# Nanobody variants against a Clostridium zinc ribbon protein

The target was a zinc ribbon domain-containing protein from Clostridium, or possibly one domain of it. Its site combined β-strands, a helical stretch and an adjoining loop, which a 124-residue nanobody approached mainly through CDR2 and CDR3.

Target sequence: MFCKACGKEVGDEDSFCKYCGKQLKEVEKDYTISYKILWYDMCYFGNREKIKEKGSFISTIKVSSMNKLDASSKAMYKIKEIYNDIYSNYHWREWNYIIMCIY

Starting nanobody: QVQLVESVGGLVQPGDSLRLSCAASGPTVSDYEFAWFRQVPGKEREFVSHILRRGHALYADSVEGRFTISRDSAKRTVYLQMNTLAPEDTAAYYCAARRPRRGSFFRPEEYDSWGQGTLVTVSS

The two are predicted to dock like this:
């Protein structure tokens, strides 16, 4: 194959061009995902559902991924793994998450 | 019963850092999760941070990025590293412990054991 930056021939399995240093294919690297958890404790008054209490907290996780899109997908699974066990067994309890940044 | 003893706090200037430690003793300490709370006189105890049994750390919005909770299982000690301190961080800080719990809101009543508290003062 040929390097798109300098035009010289390189190996098909090269991660970097040996002539100009251009990255030729993606490599795994560590991403830190900062996210916020939002939780809601609901209660039932007669026929109405009502938020009894709500809150939030912030945390981070690290994933090894090829790019930010893949990192976001892995983060989703890890976040659900951590918090579903904490929140999912209560029928009056809901939660959600917001990814704040990936770096 | 886990017993908790906090380090001595301190008087610091805005922008300073301070590290609190909490020594945990008793049977089954390794089964516990730990948290830091703080209290300003006349107010309820405020959640600061919690470290889950597997080491995952959670933070209140007001301290995220400035404070770090950690634990050293070999020393049976929990730490709160407080960076970029401001006058609004002035409070009594409490170490707390509990067994893992489903349906947690990280409220003070969810914790079984408490330290006696240590005062941190950030001058205005």
């Amino acid at each position: 194959m040929f390097c798109k930056a300098c035009g010289k021939e390189v190996g098909d399995e090269d991660s970097f061009c040996k002539y100009c240093g251009k990255q030729l294919k993606e490599v795994e690297k560590d991403y830190t995902i900062s996210y916020k958890i939002l939780w809601y404790d609901m209660c039932y008054f007669g026929n109405r559902e009502k938020i009894k209490e709500k809150g939030s907290f912030i945390s981070t996780i690290k994933v090894s991924s090829m790019n930010k899109l893949d990192a976001s997908s892995k983060a989703m699974y890890k976040i659900k793994e951590i918090y579903n066990d904490i929140y999912s067994n209560y029928h009056w309890r809901e939660w959600n998450y917001i990814i704040m940044c990936i770096y | 019963q886990v017993q908790l003893v906090e380090s001595v706090g301190g008087l610091v200037q805005p922008g300073d850092s301070l590290r609190l430690s909490c020594a945990a003793s008793g049977p089954t300490v390794s089964d516990y999760e730990f948290a830091w709370f703080r209290q300003v006189p006349g107010k309820e105890r405020e959640f600061v941070s919690h470290i889950l049994r597997r080491g995952h750390a959670l933070y209140a919005d007001s301290v995220e990025g400035r404070f770090t909770i950690s634990r050293d299982s070999a020393k049976r000690t929990v730490y709160l590293q407080m960076n970029t301190l401001a006058p609004e961080d002035t409070a009594a800080y409490y170490c707390a412990a509990r067994r893992p719990r489903r349906g947690s809101f990280f409220r003070p009543e969810e914790y079984d054991s408490w330290g006696q508290g240590t005062l941190v003062t950030v001058s205005s």

All structures and outcomes here were computed, and none was measured in an experiment. Residues are numbered sequentially along each chain, without an antibody numbering scheme. Each variant was compared with the parent sequence, meaning the best design up to that point.

## p.His56Met + p.Arg107Leu

Predicted affinity decreased with p.His56Met + p.Arg107Leu. In CDR2, His56 had hydrogen-bonded to the target's Tyr35, Ser59 and Tyr83 and touched Ile82, while Arg107 in CDR3 had formed a salt bridge with target Glu53. Both replacements removed polar groups, and the variant could not be placed reliably. Either might have been responsible.

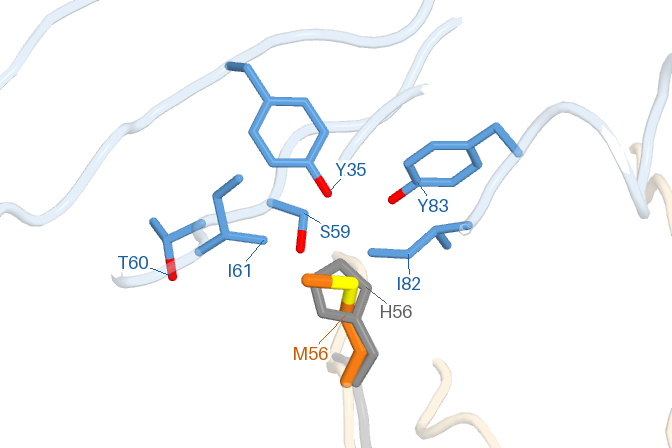
The p.His56Met variant overlaid on the earlier pose near target Tyr35, Ser59, Ile82 and Tyr83, with the old side chain gray, the new one orange and target residues blue. In every panel, a dashed line is a polar contact in that particular model; the discussion ignores those that don't recur across predictions.

## p.Tyr59Phe

The CDR2 replacement p.Tyr59Phe was predicted to be tolerated, ranking about level with the parent sequence. Both residues made a backbone-to-backbone hydrogen bond with Ile58 in a target strand, an interaction that had no need of the tyrosine hydroxyl. Tyr59 was kept.

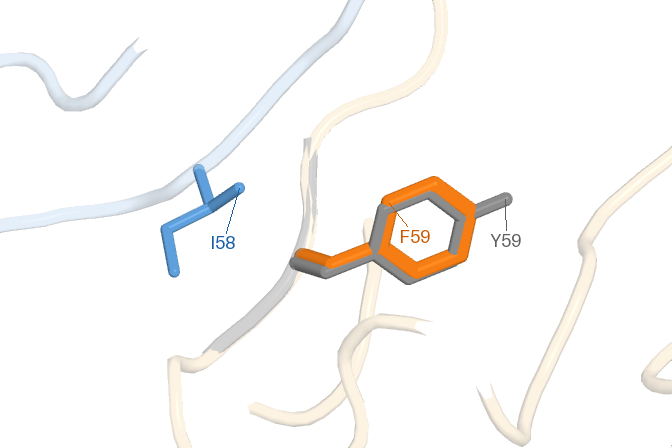
The p.Tyr59Phe replacement beside target Ile58.

## p.Arg102Glu + p.Ser104Tyr

The CDR3 variant p.Arg102Glu + p.Ser104Tyr ranked lower. Arg102 had formed a salt bridge with target Asp85 and met Tyr90 through packing and a backbone hydrogen bond; the Ser104 backbone had bonded to target Tyr87. The new binding mode was uncertain. Glutamate may have repelled Asp85, or tyrosine may have crowded the target loop.

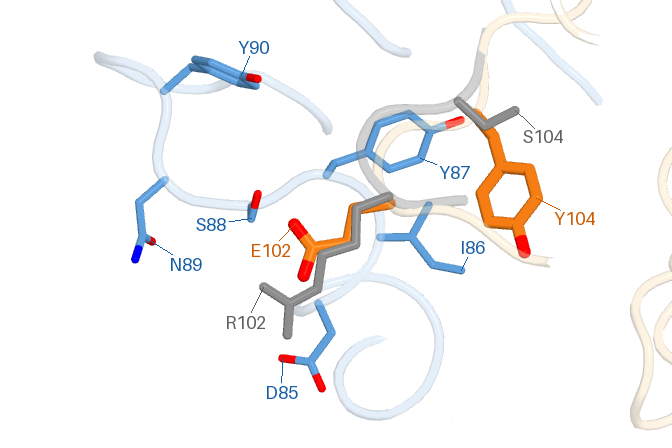
The p.Arg102Glu + p.Ser104Tyr replacements near target Asp85, Tyr87 and Tyr90.

## p.Phe105His

With p.Phe105His, predicted affinity was essentially unchanged. Histidine preserved this CDR3 residue's packing against the target's Trp39, Asp41 and Arg93, and added hydrogen bonds to the latter two. A polar ring seemed compatible with this partly charged patch, but the extra bonds brought no evident advantage, and Phe105 stayed.

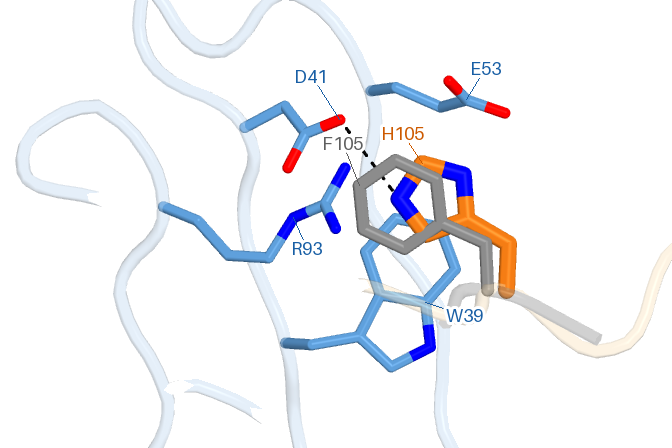
The p.Phe105His replacement among target Trp39, Asp41 and Arg93.

## p.Tyr59Ser

The p.Tyr59Ser variant was comparable to the parent sequence by the score and was not adopted. Its backbone pairing with target Ile58 survived the loss of the entire ring, again suggesting that the main chain did the work here.

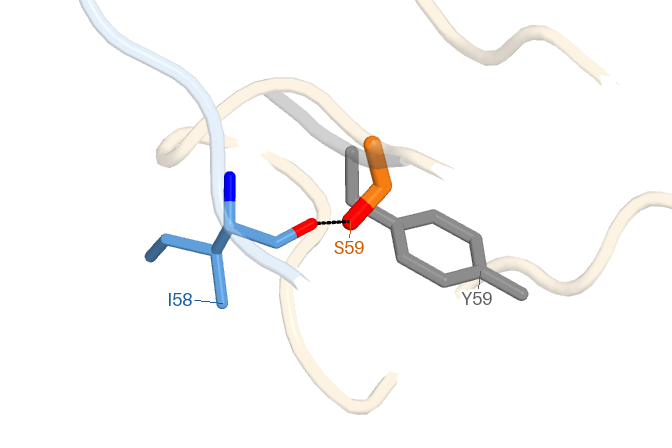
The p.Tyr59Ser replacement next to target Ile58.

## p.Leu58Ser

A weaker binder was expected from p.Leu58Ser. This CDR2 leucine had rested against target Phe57, on a strand, and Tyr83, on the helix. Small, polar serine was probably unable to cover those aromatic surfaces, although no dependable model of the complex emerged to show it.

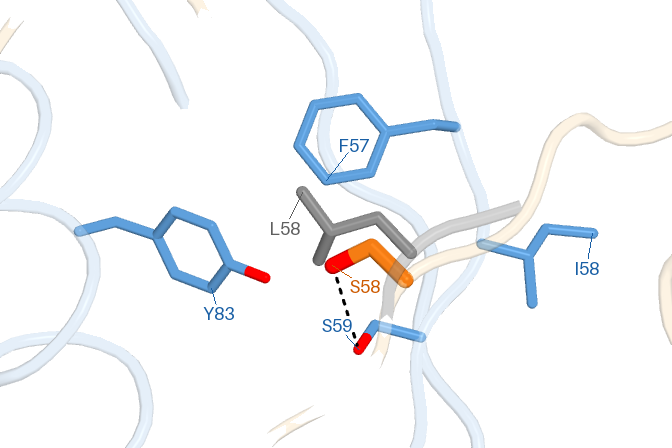
The p.Leu58Ser replacement near target Phe57 and Tyr83.

## p.His56Tyr + p.Ser104Ile

Predicted affinity increased with p.His56Tyr + p.Ser104Ile, which became the parent sequence. Tyr56 gave up histidine's hydrogen bonds and lay against target Ile61 and Ile82, while Ile104 retained the backbone bond to target Tyr87. Elsewhere, binder Arg54 gained a salt bridge with target Glu81, and binder Gly103 lost its backbone bond to Arg93.

A larger aromatic ring plausibly suited the two target isoleucines, and the histidine's bonds appeared dispensable in this combination. Neither replacement was tried alone, however, so the credit could not be divided.

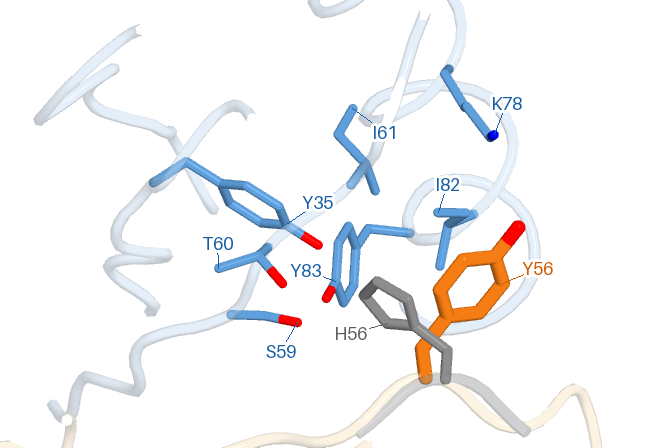
The p.His56Tyr replacement with target Tyr35, Ser59, Ile61, Ile82 and Tyr83.

## p.Leu52Phe

The CDR2 replacement p.Leu52Phe was predicted to be severely damaging. Leucine had contacted Ile86 on the target helix, whereas the phenylalanine variant found no convincing placement. Since both side chains are hydrophobic, the likelier problem was the ring's bulk or shape.

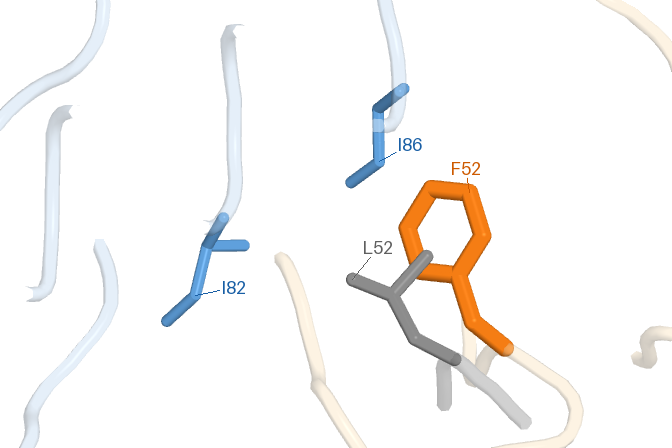
The p.Leu52Phe replacement near target Ile82 and Ile86.

## p.Arg54Gly + p.Gly103His

The pair p.Arg54Gly + p.Gly103His ranked far lower. Glycine could not supply the salt bridge from CDR2 Arg54 to target Glu81, and histidine added a side chain where CDR3 Gly103 had paired backbones with target Ile86. Lost attraction and crowding were both possible causes, but the complex was too uncertain to distinguish them.

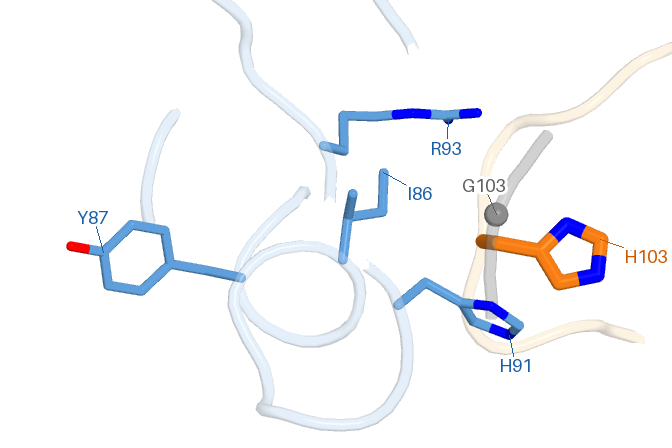
The p.Gly103His replacement near target Ile86, Tyr87, His91 and Arg93.

## p.Phe105His alongside Tyr56 and Ile104

Introduced into the current parent sequence, p.Phe105His was expected to give a much stronger binder, and it was carried forward. His105 kept the packing on target Trp39 and Asp41 but no longer touched Arg93. Neighboring binder Phe106 gained contact with Trp39, while framework Asp61 lost its packing against target Ile58.

The smaller ring may have let CDR3 settle against the tryptophan, though these modest shifts did not fully explain so large a gain. The same replacement had been neutral earlier, so its value appeared to depend on Tyr56, Ile104 or both.

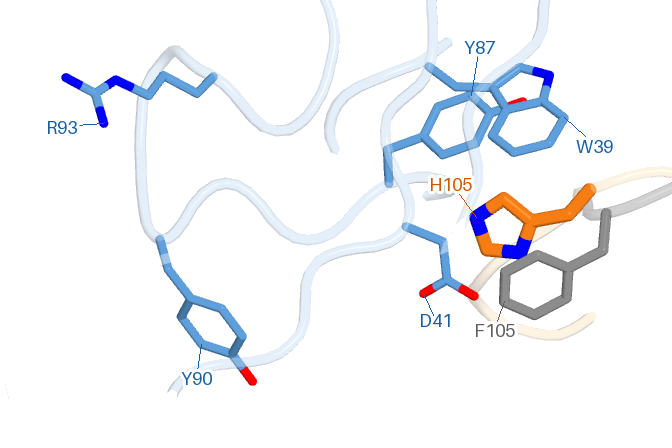
The p.Phe105His replacement with target Trp39, Asp41 and Arg93.

## p.Leu52Met

Predicted affinity fell sharply with p.Leu52Met. Methionine reached target Ile82 as well as Ile86, but binder Phe106 lost contact with Trp39. Binder Arg107 also moved away from the like-charged target Lys52, with no net benefit. A flexible, unbranched chain may have seated the nanobody less well than leucine, despite touching more of the helix.

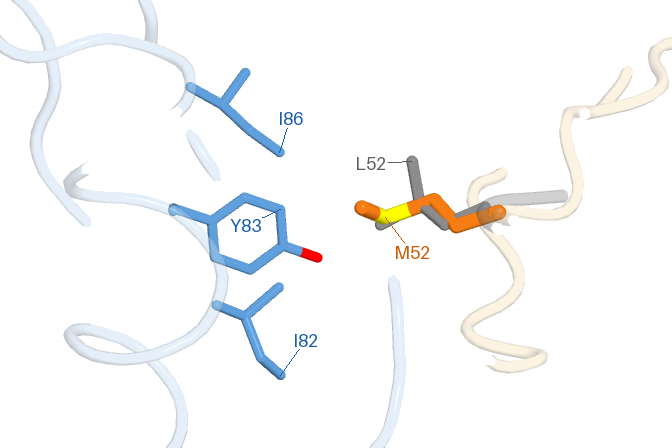
The p.Leu52Met replacement beside target Ile82, Tyr83 and Ile86.

## p.Leu58Trp + p.His105Tyr

By the score, p.Leu58Trp + p.His105Tyr was greatly inferior. Larger rings replaced both the leucine against target Phe57 and Tyr83 and the histidine against target Trp39 and Asp41. Either site might have been overfilled, but the model offered no trustworthy arrangement to inspect.

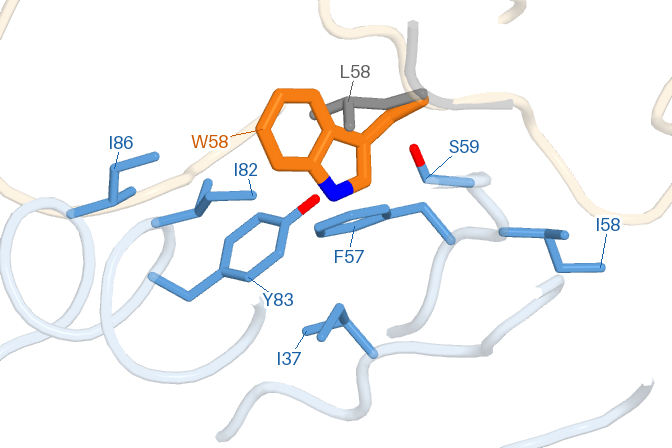
The p.Leu58Trp variant superimposed on the earlier pose near target Phe57, Tyr83 and Ile86.

## p.Leu52Tyr

The p.Leu52Tyr variant ranked well below the parent sequence. Leucine's contact with target Ile86 had no clear successor, as the binding geometry was unresolved. Together with the phenylalanine and methionine results, this suggested a need for leucine's compact, branched shape.

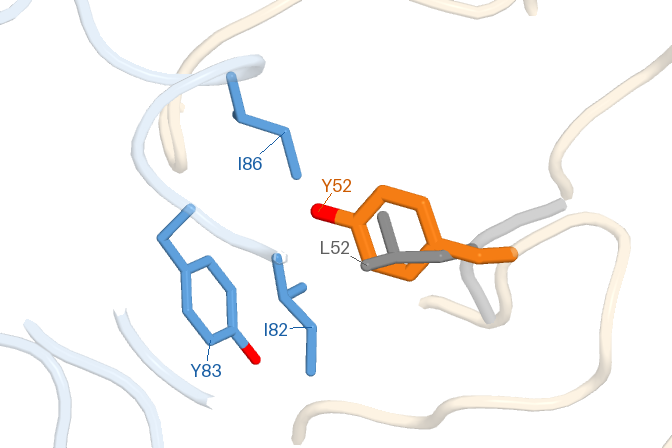
The p.Leu52Tyr variant laid over the earlier pose near target Ile82, Tyr83 and Ile86.

## p.Tyr59Glu + p.His105Arg

The combination p.Tyr59Glu + p.His105Arg was expected to bind more weakly. Glu59 maintained the backbone bond with target Ile58. Arg105 still touched target Trp39 and formed salt bridges with Asp41 and Glu53, but pressed against the positively charged Arg93.

Binder Asp61, Arg102 and Gly103 gained contacts with target Ser56, Tyr90 and Arg93, respectively. Meanwhile, binder Phe106 left Trp39, and Arg107 lost both a salt bridge to Asp41 and its proximity to Lys52. Arg105 may have competed with Arg107 while adding repulsion, although a cost from Glu59 could not be excluded.

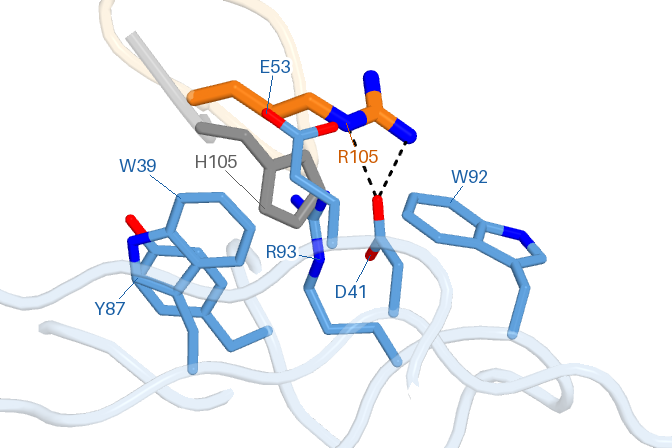
The p.His105Arg replacement among target Trp39, Asp41, Glu53 and Arg93.

## p.Ile104Leu

A large decrease in predicted affinity followed p.Ile104Leu. In the parent sequence, Ile104 leaned on target Ile86 and made a backbone bond to Tyr87. Leucine did both and also packed against Tyr87, while binder Asp61 regained contact with Ile58 and Arg107 drew away from Lys52. Binder Phe106, however, again lost Trp39. Isoleucine's branch next to the backbone may have helped shape CDR3, but the local contacts did not account for the drop.

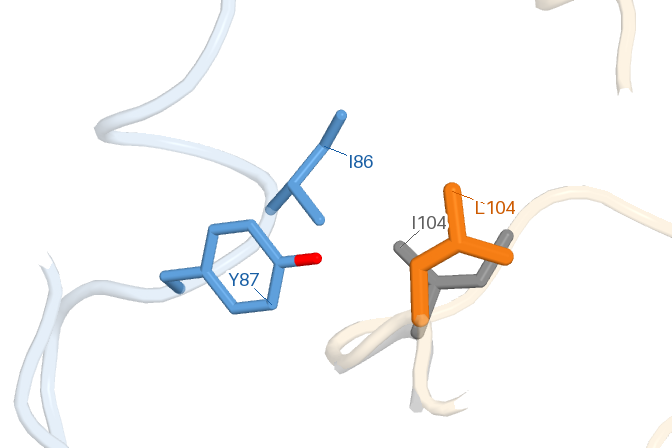
The p.Ile104Leu replacement beside target Ile86 and Tyr87.

## p.Gly103Arg

On its own, p.Gly103Arg was predicted to be highly damaging, and the variant had no credible docked position. Glycine's backbone bond to target Ile86 may have required a close approach or a loop conformation that disfavored a large side chain. This was consistent with the earlier variant containing His103.

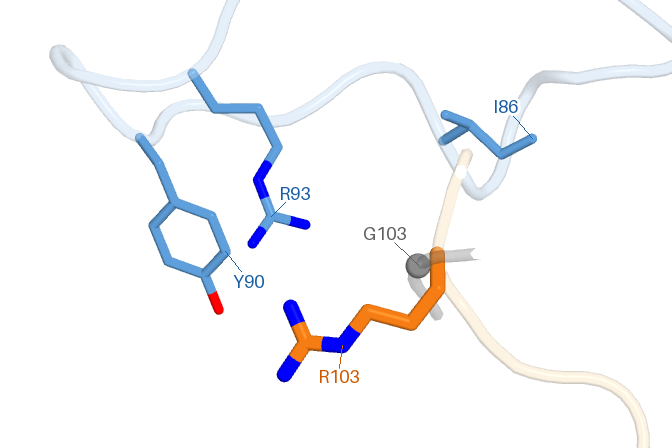
The p.Gly103Arg replacement near target Ile86, Tyr90 and Arg93.

## The resulting design and the target's preferences

The best design carried p.His56Tyr + p.Ser104Ile + p.Phe105His. It ranked far above the starting nanobody, with moderate confidence in its predicted interface.

Final nanobody: QVQLVESVGGLVQPGDSLRLSCAASGPTVSDYEFAWFRQVPGKEREFVSHILRRGYALYADSVEGRFTISRDSAKRTVYLQMNTLAPEDTAAYYCAARRPRRGIHFRPEEYDSWGQGTLVTVSS

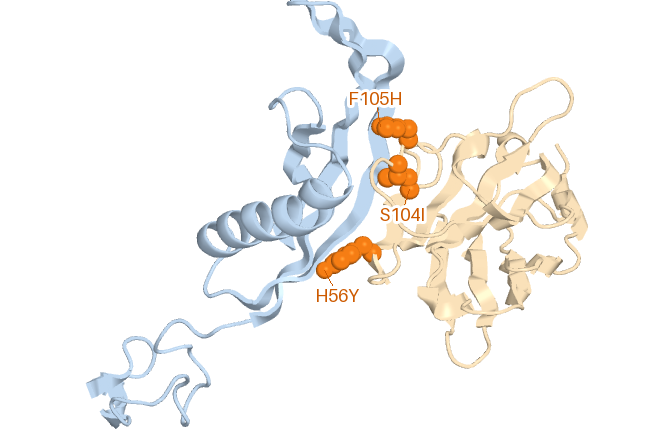
The final complex, with the target pale blue, the binder pale orange and side chains differing from the start as orange spheres.

In CDR2, the predictions favored closely fitted hydrophobic side chains: Leu52 against target Ile86, Leu58 against Phe57 and Tyr83, and Tyr56, introduced together with Ile104, against Ile61 and Ile82. Position 59 paired with the target strand through its backbone and tolerated phenylalanine or serine.

In CDR3, they favored glycine at 103 and isoleucine at 104 beside target Ile86 and Tyr87, followed by histidine at 105 against Trp39 and Asp41. Contact between binder Phe106 and Trp39 accompanied the largest gain and vanished in several lower-ranked variants, though its causal role remained untested. Salt bridges from binder Arg54 to Glu81, Asp61 to Lys36, and Arg107 to Asp41 and Glu53 completed the interface, but none was examined in isolation.

The predictions argued against aromatics or methionine at binder position 52, serine at 58, bulk at 103 and leucine at 104. Tryptophan at 58 and tyrosine or arginine at 105 were suspect, having appeared only in lower-ranked pairs. Overall, side-chain shape seemed to matter more than additional contacts.